The target is an NTF2 domain-containing protein from Kitasatospora, and the sequence used here may be just one domain of it. The site spans several strands and their neighbouring loops, where hydrophobic side chains lie among charged ones.

Target sequence: MDFNSIANSFVGHYYTTFDGGIATRNNLASLYRPESMLTWEGKQVQGQAGIIETISRPELAVVKHSVTSSDAQPAPGGGVLVLVTGNLAVDNAFDKPMLFTETFNLQPIPDQPGGFFVYNQVFRLVFA

The starting design, a 64-residue minibinder: GLSKSERALVRLVAAQDPRRLRAFARSQRIPGAEEAETPEEVLAKMTDEDLENYYEAAKSGKIQ

A model of the two together, with the target as the first chain:
Amino acid sequence: MDFNSIANSFVGHYYTTFDGGIATRNNLASLYRPESMLTWEGKQVQGQAGIIETISRPELAVVKHSVTSSDAQPAPGGGVLVLVTGNLAVDNAFDKPMLFTETFNLQPIPDQPGGFFVYNQVFRLVFA
Amino acid sequence: GLSKSERALVRLVAAQDPRRLRAFARSQRIPGAEEAETPEEVLAKMTDEDLENYYEAAKSGKIQ
Repeated sequence: MDFNSIANSFVGHYYTTFDGGIATRNNLASLYRPESMLTWEGKQVQGQAGIIETISRPELAVVKHSVTSSDAQPAPGGGVLVLVTGNLAVDNAFDKPMLFTETFNLQPIPDQPGGFFVYNQVFRLVFA
Repeated sequence: GLSKSERALVRLVAAQDPRRLRAFARSQRIPGAEEAETPEEVLAKMTDEDLENYYEAAKSGKIQ
């Protein structure tokens, strides 16, 4: 499977699950391992529990991600680097979404052919 | 206007760019903001309207 197909499938799954509400969003936990690191608006968090807590913050309870563009590249170790830009609608404010950018470094899961986990992730709201 | 959640997110993002936040506060002459030592203290001096104006100005690149 090429890195573009991997990235596209991941991005679709990630945001569909994220946007399904806090209970559904908890299903993203399986994408994270102890070595996983998220930088969310400049604050670094490592490990599954802290990452899930961060993306489940009350301000993000009701959101919808709309991807404008997505780019992918192969990364070392059979990994995939993904860059996403798009719009984040908060509290159903679809007429006034916030711009966002997000990166993922996806790495193969040992013993799971075709499976990937999030090794690094960076998220930013973009004003200008 | 912005919802409560949207304002909370704007406050978080604004705190990550202290130079832009202070430039805005100065241009709007927000009471007490020049004496504030941290971005969080500047934000505490801003009304909800100030914050919405900050967001619109930041989005349009109109903060010097």

All the structures and outcomes here are computed, and none has been checked in the lab.

At the start, binder helix 1 makes most of the contacts, with Leu9 against target Trp40, Glu59, Leu60, Val90 and Met98. Helix 4 gathers around target Phe127. Each step mutates the binder, starting from the best design so far, and is compared with that design.

The first step is p.Ala8Gln/p.Leu12Tyr in helix 1, where Ala8 rests against target Glu59 and Leu12 against target Trp40. Predicted affinity is far lower, so the starting design stays. The variant has no reliable placement on the target. Both side chains grow, making crowding plausible, but neither can be blamed alone.

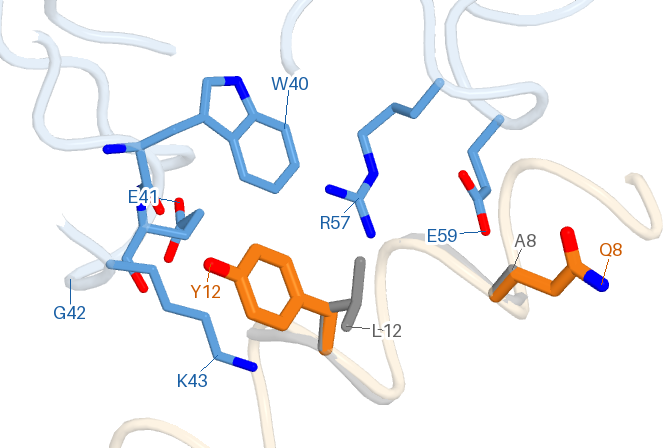
Binder p.Leu12Tyr/p.Ala8Gln, overlaid on the earlier pose near target Trp40, Arg57 and Glu59, with old side chains gray, new ones orange and target residues blue. In every panel, a dashed line is a polar contact in that particular model; the text counts only contacts that most of the models share.

Next comes p.Glu6Gln/p.Leu12Glu/p.Val13Met, also in helix 1. Glu6 touches target Val90 and Met98, Leu12 touches target Trp40, and Val13 meets target Glu41, Leu125 and Phe127. The modelled interface improves, and all three mutations are carried forward. Gln6 hydrogen-bonds to the backbone of target Lys96, Glu12 forms salt bridges with target Lys43 and Arg57, and Met13 lies along target Leu125, Val126 and Phe127. Binder Gln16 gains a hydrogen bond to the target's Glu41 backbone, while binder Val10 leaves Phe127. Charge pairing and a longer, flexible hydrophobic side chain may both contribute.

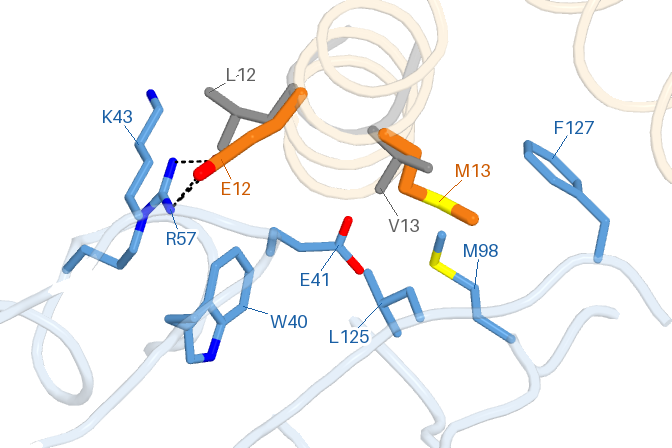
Binder p.Val13Met/p.Leu12Glu with target Trp40, Lys43, Arg57, Leu125 and Phe127.

In p.Leu2Lys/p.Glu52Tyr, the leucine in the N-terminal loop only grazes target Lys96, and the glutamate in helix 4 has no consistent partner. This variant ranks lower and is dropped. Neither new residue holds a target contact, and binder Gln6 loses its packing against target Val90. The contacts offer little explanation beyond that.

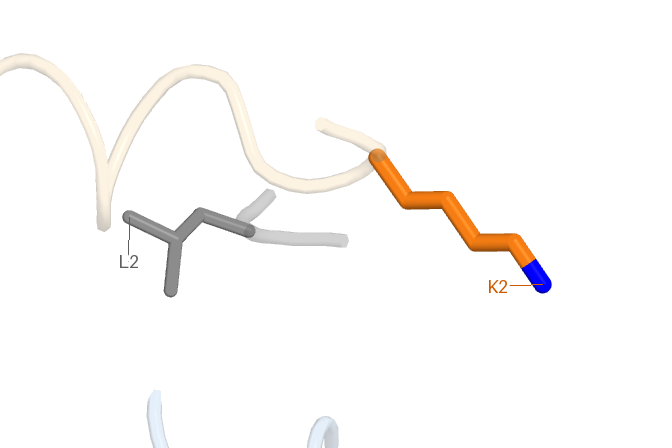
Binder p.Leu2Lys, with the old binder overlaid on the new pose and no target residue near enough to draw.

The step p.Leu2Gln/p.Gln6Met/p.Lys59Gln changes Leu2 again, along with Gln6, which meets target Val90 and the Lys96 backbone, and helix 4's Lys59, which brushes target Phe127 and Ala128. Predicted affinity is essentially unchanged, and the mutations are not kept. Gln2 has no lasting contact, Met6 settles against target Met98, and Gln59 leans on target Phe127 while hydrogen-bonding to the Ala128 backbone. Gains and losses may cancel.

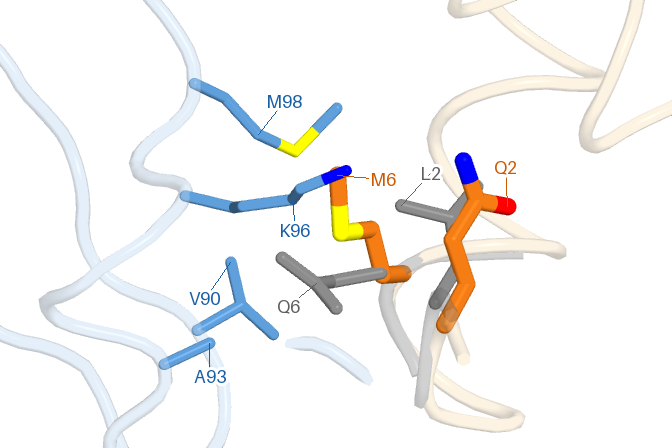
Binder p.Gln6Met/p.Leu2Gln near target Val90, Lys96 and Met98.

Then comes p.Leu9Glu/p.Met13Ile/p.Glu56Met. Leu9 sits among target Glu59, Leu60, Val90, Met98 and Leu125, Met13 covers target Leu125 through Phe127, and Glu56 in helix 4 has no regular contact. The variant ranks far lower and is discarded, with no dependable bound structure. A likely cause is the carboxylate at position 9, which would have to shed water to enter a largely hydrophobic patch beside another glutamate. The other mutations may add to the loss.

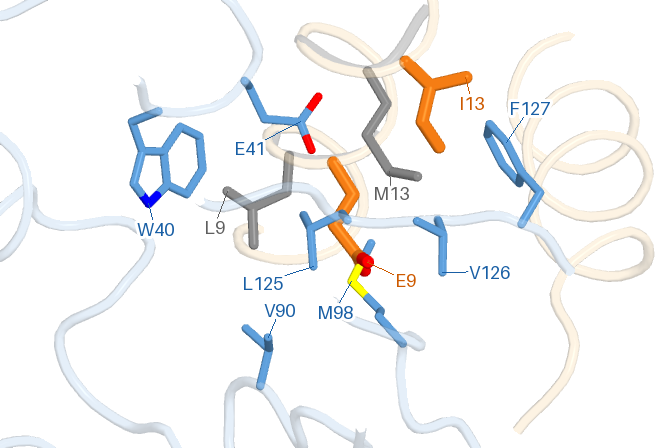
Binder p.Leu9Glu/p.Met13Ile, overlaid on the earlier pose beside target Val90, Met98, Leu125 and Phe127.

With p.Glu12Asp/p.Arg20Ile/p.Tyr55Phe, the residues replaced are Glu12, paired with target Lys43 and Arg57, and Arg20 (helix 2) and Tyr55 (helix 4), both against target Phe127. The modelled interface deteriorates, so none is retained. Asp12 keeps the Arg57 bridge and touches target Glu41 but loses Lys43. Ile20 falls out of contact, while Phe55 meets target Met98 as well as Phe127. Aspartate's shorter reach could matter, though it is not tested alone.

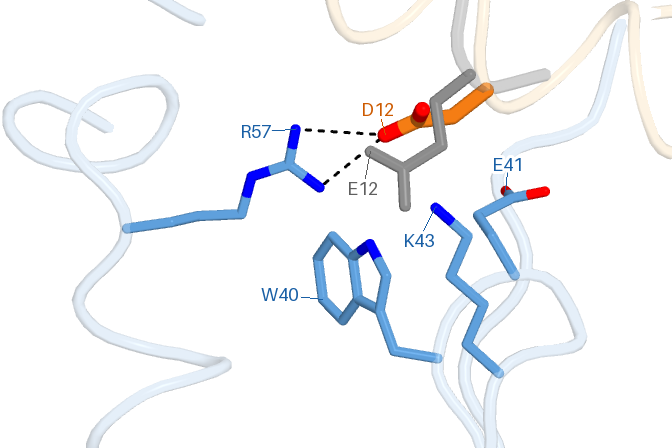
Binder p.Glu12Asp with target Trp40, Glu41, Lys43 and Arg57.

The pair p.Met13Phe/p.Tyr55Gln alters two neighbours of target Phe127, with Met13 also touching target Leu125 and Val126. Predicted affinity is much lower, and the pair is set aside. No trustworthy binding geometry emerges. A rigid ring may fit poorly where methionine can bend, and glutamine removes an aromatic surface from beside Phe127.

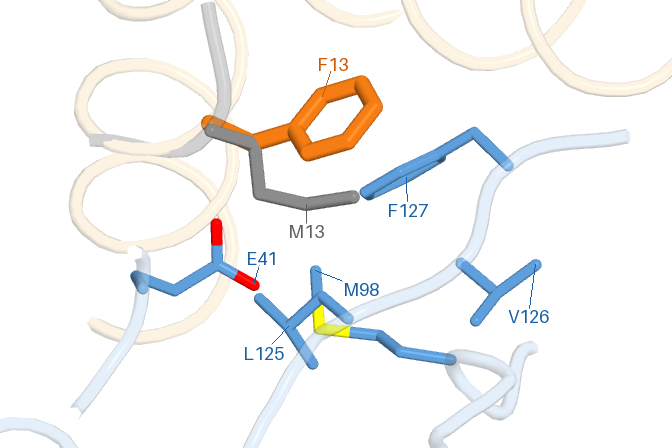
Binder p.Met13Phe near target Leu125, Val126 and Phe127.

In p.Ser5Met/p.Gln6Thr, both old residues make hydrogen bonds from helix 1: Ser5 to target Asp91, and Gln6 to the target's Lys96 backbone. They also touch target Glu59 and Val90, respectively. The variant ranks about level, leaving the best design so far in place. Met5 still touches Glu59 and Thr6 meets target Met98, but both hydrogen bonds disappear, as does binder Ser3's hold on Asp91. These polar contacts seem either dispensable or replaceable by packing.

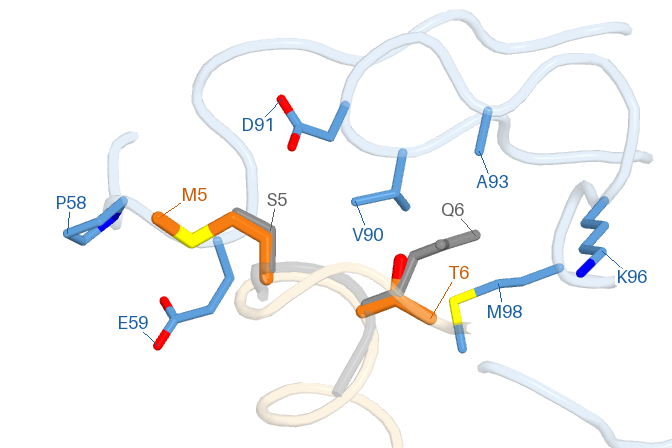
Binder p.Ser5Met/p.Gln6Thr with target Glu59, Val90, Asp91, Lys96 and Met98.

The next step, p.Ala8Gly/p.Tyr55Arg/p.Ala58Leu, replaces Ala8 beside target Glu59, and Tyr55 and Ala58 beside target Phe127. It ranks much lower and is not kept. The complex is too uncertain to read contacts from. Glycine could loosen helix 1, while arginine's charge or leucine's bulk could upset the way helix 4 meets Phe127.

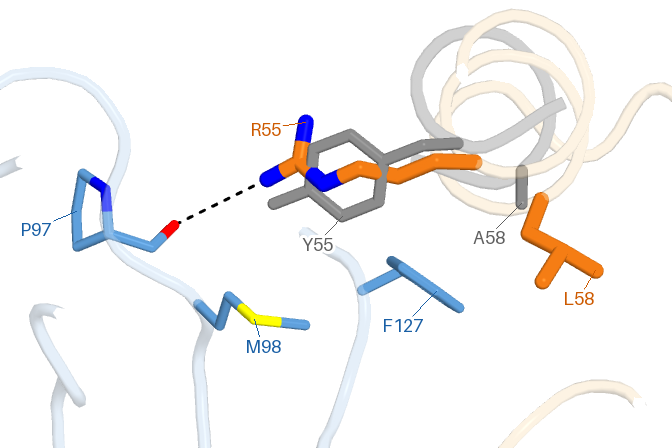
Binder p.Tyr55Arg/p.Ala58Leu near target Pro97, Met98 and Phe127.

With p.Leu9Tyr/p.Arg20Tyr, tyrosines replace Leu9, in the patch around target Leu60, Val90 and Met98, and Arg20, against target Phe127. The result is far lower predicted affinity, and both are dropped. The binder finds no well-defined position, perhaps because a large ring with a polar tip is a poor match for the space leucine occupies.

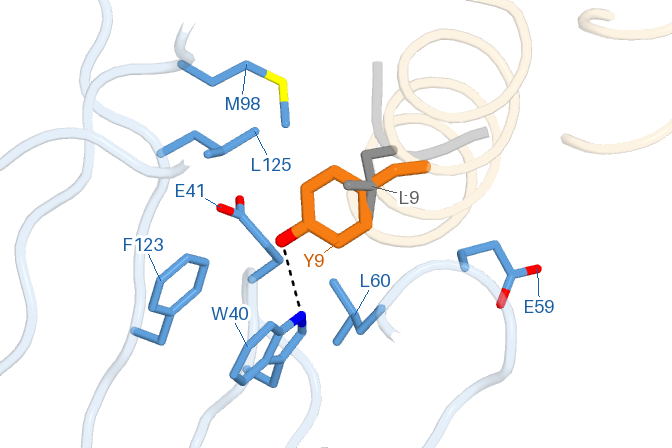
Binder p.Leu9Tyr among target Trp40, Leu60, Met98, Phe123 and Leu125.

In p.Ala15Val/p.Arg20Glu/p.Leu51Ile, only Arg20 has a persistent contact, with target Phe127; Ala15 in helix 1 and Leu51 in helix 4 have none. The variant ranks higher and becomes the best design so far. Val15 and Ile51 remain without partners, and Glu20 merely skims Phe127. The contacts do not explain the gain, which might come from the binder's own packing or charge.

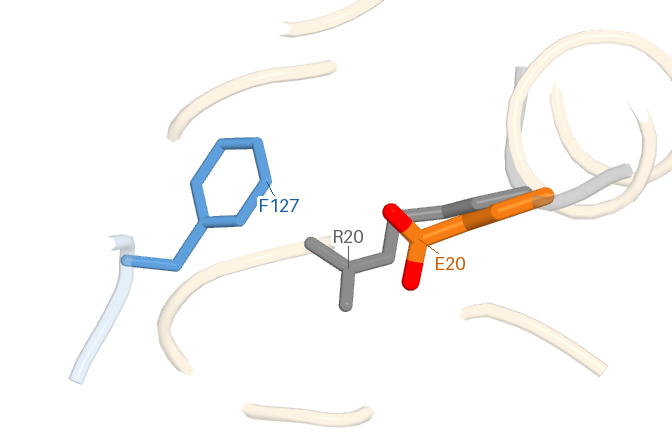
Binder p.Arg20Glu beside target Phe127.

Next is p.Leu2Glu/p.Leu9Tyr/p.Glu20Phe. Leu2 now has no stable contact, Leu9 touches target Trp40 in addition to its previous partners, and Glu20 lies at the edge of target Phe127. The modelled interface deteriorates sharply, and the set is rejected. There is no credible bound arrangement. Tyr9 has now fared badly with different companions, which strengthens the suspicion against it.

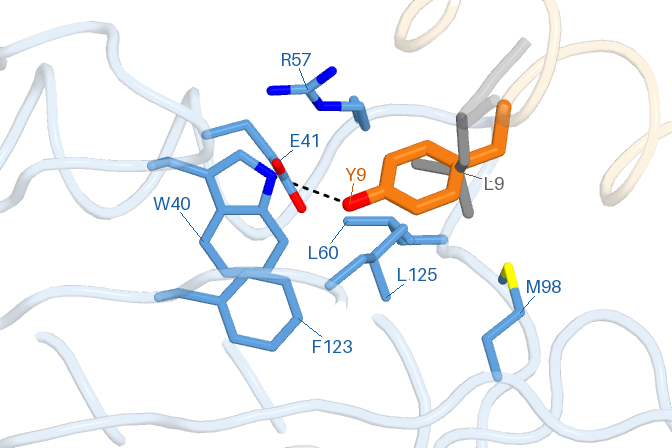
Binder p.Leu9Tyr with target Trp40, Arg57, Leu60, Met98 and Leu125.

The step p.Met13Tyr/p.Ala58Met/p.Lys59Glu changes residues that all now touch target Phe127, with Met13 also reaching target Leu125 and Val126. Predicted affinity is lower, so the best design so far stands. The new side chains all keep Phe127, but Tyr13 misses Val126. Elsewhere, binder Ser5 and Gln6 lose their hydrogen bonds, Leu9 loses target Leu125, and Glu12 picks up target Glu41. Extra bulk around Phe127 may be shifting helix 1.

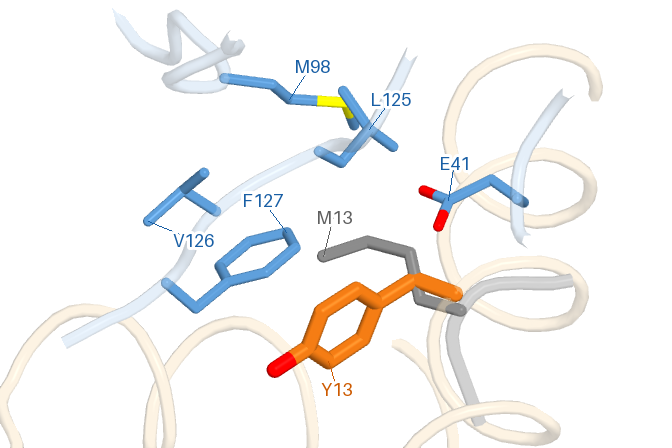
Binder p.Met13Tyr near target Met98, Leu125, Val126 and Phe127.

Two loop residues change in p.Ser3Thr/p.Asp17His. Ser3 touches and hydrogen-bonds to target Asp91, whereas Asp17 has no settled partner. Predicted affinity is higher, and both mutations are kept. Thr3 preserves the Asp91 interactions, and His17 comes to rest against target Phe127. That added ring contact is a plausible reason, although threonine may also contribute.

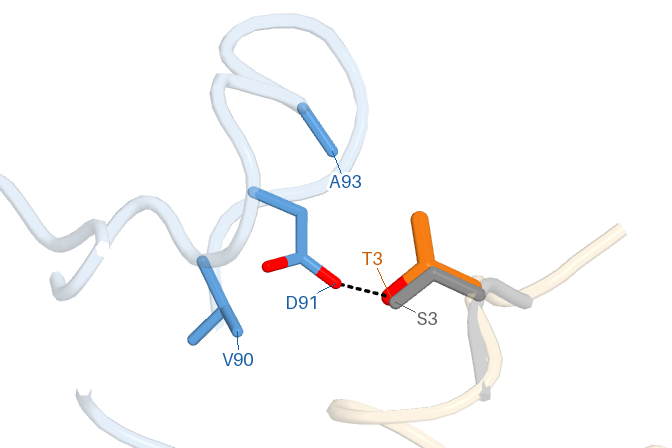
Binder p.Ser3Thr with target Val90, Asp91 and Ala93.

In p.Ala8Glu/p.Gln16Thr, Ala8 lies against target Glu59, while Gln16, at the end of helix 1, touches target Glu41 and hydrogen-bonds to its backbone. The variant ranks far lower and is dropped. Glu8 stays against Glu59, and Thr16 bonds to target Arg124 instead of Glu41. Among other shifts, binder Gly1 and Ser5 lose hydrogen bonds to target Lys96 and Asp91, while binder Leu2 and Tyr55 gain contacts with Lys96. Repulsion between the glutamates and loss of the Glu41 bond are both possible causes.

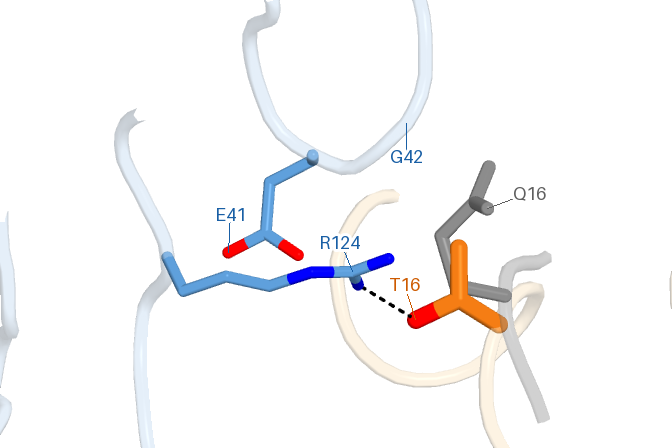
Binder p.Gln16Thr near target Glu41, Gly42 and Arg124.

The step p.Ala8Glu/p.Gln16Thr/p.Ala44Glu replaces the same partners of target Glu59 and Glu41, plus Ala44 in helix 3, which has no sustained target contact. Predicted affinity is again far below that of the best design so far, and nothing is carried forward. Glu8 and Thr16 behave as before, and Glu44 finds no partner. Binder Tyr55 trades target Met98 for Lys96 and Pro97, and binder Leu9 loses target Leu125. The shared pair of mutations probably accounts for the drop.

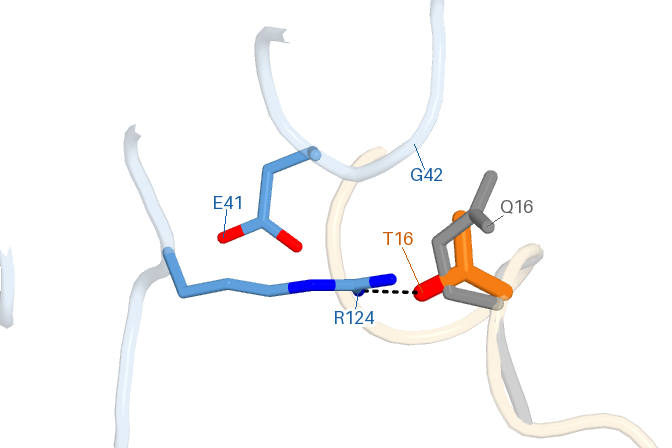
Binder p.Gln16Thr in this variant, with target Glu41, Gly42 and Arg124.

The best design overall carries p.Ser3Thr/p.Glu6Gln/p.Leu12Glu/p.Val13Met/p.Ala15Val/p.Asp17His/p.Arg20Glu/p.Leu51Ile. It ranks far higher than the start, and its interface is predicted with confidence.

Final sequence: GLTKSQRALVREMAVQHPRELRAFARSQRIPGAEEAETPEEVLAKMTDEDIENYYEAAKSGKIQ

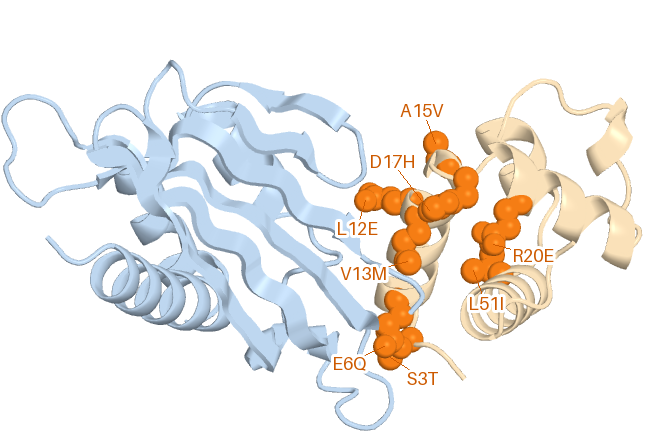
The whole final complex, with the target pale blue, the binder pale orange and side chains that differ from the start as orange spheres.

For this target, the predictions favor a helix with a hydrophobic centre: binder Leu9 against target Leu60, Val90, Met98 and Leu125, and a flexible Met13 along target Leu125 through Phe127. Around that centre they favor Ala8 beside target Glu59, Glu12 paired with target Arg57, and Gln16 reaching the target's Glu41 backbone. Target Phe127 is surrounded by the binder's His17, Tyr54 and Tyr55 rings, together with a small Ala58 and Lys59. Binder Thr3, Ser5 and Gln6 add hydrogen bonds to target Asp91 and Lys96, though positions 5 and 6 appear to tolerate other side chains.

Because every step combines mutations, what to avoid at any one binder position is an inference. The predictions go against glutamate or tyrosine at 9, aromatic rings at 13, and glutamine or arginine in place of the ring at 55. They also favor keeping alanine at 8 over glycine, glutamine or glutamate, and keeping the longer reach of glutamate at 12 and glutamine at 16.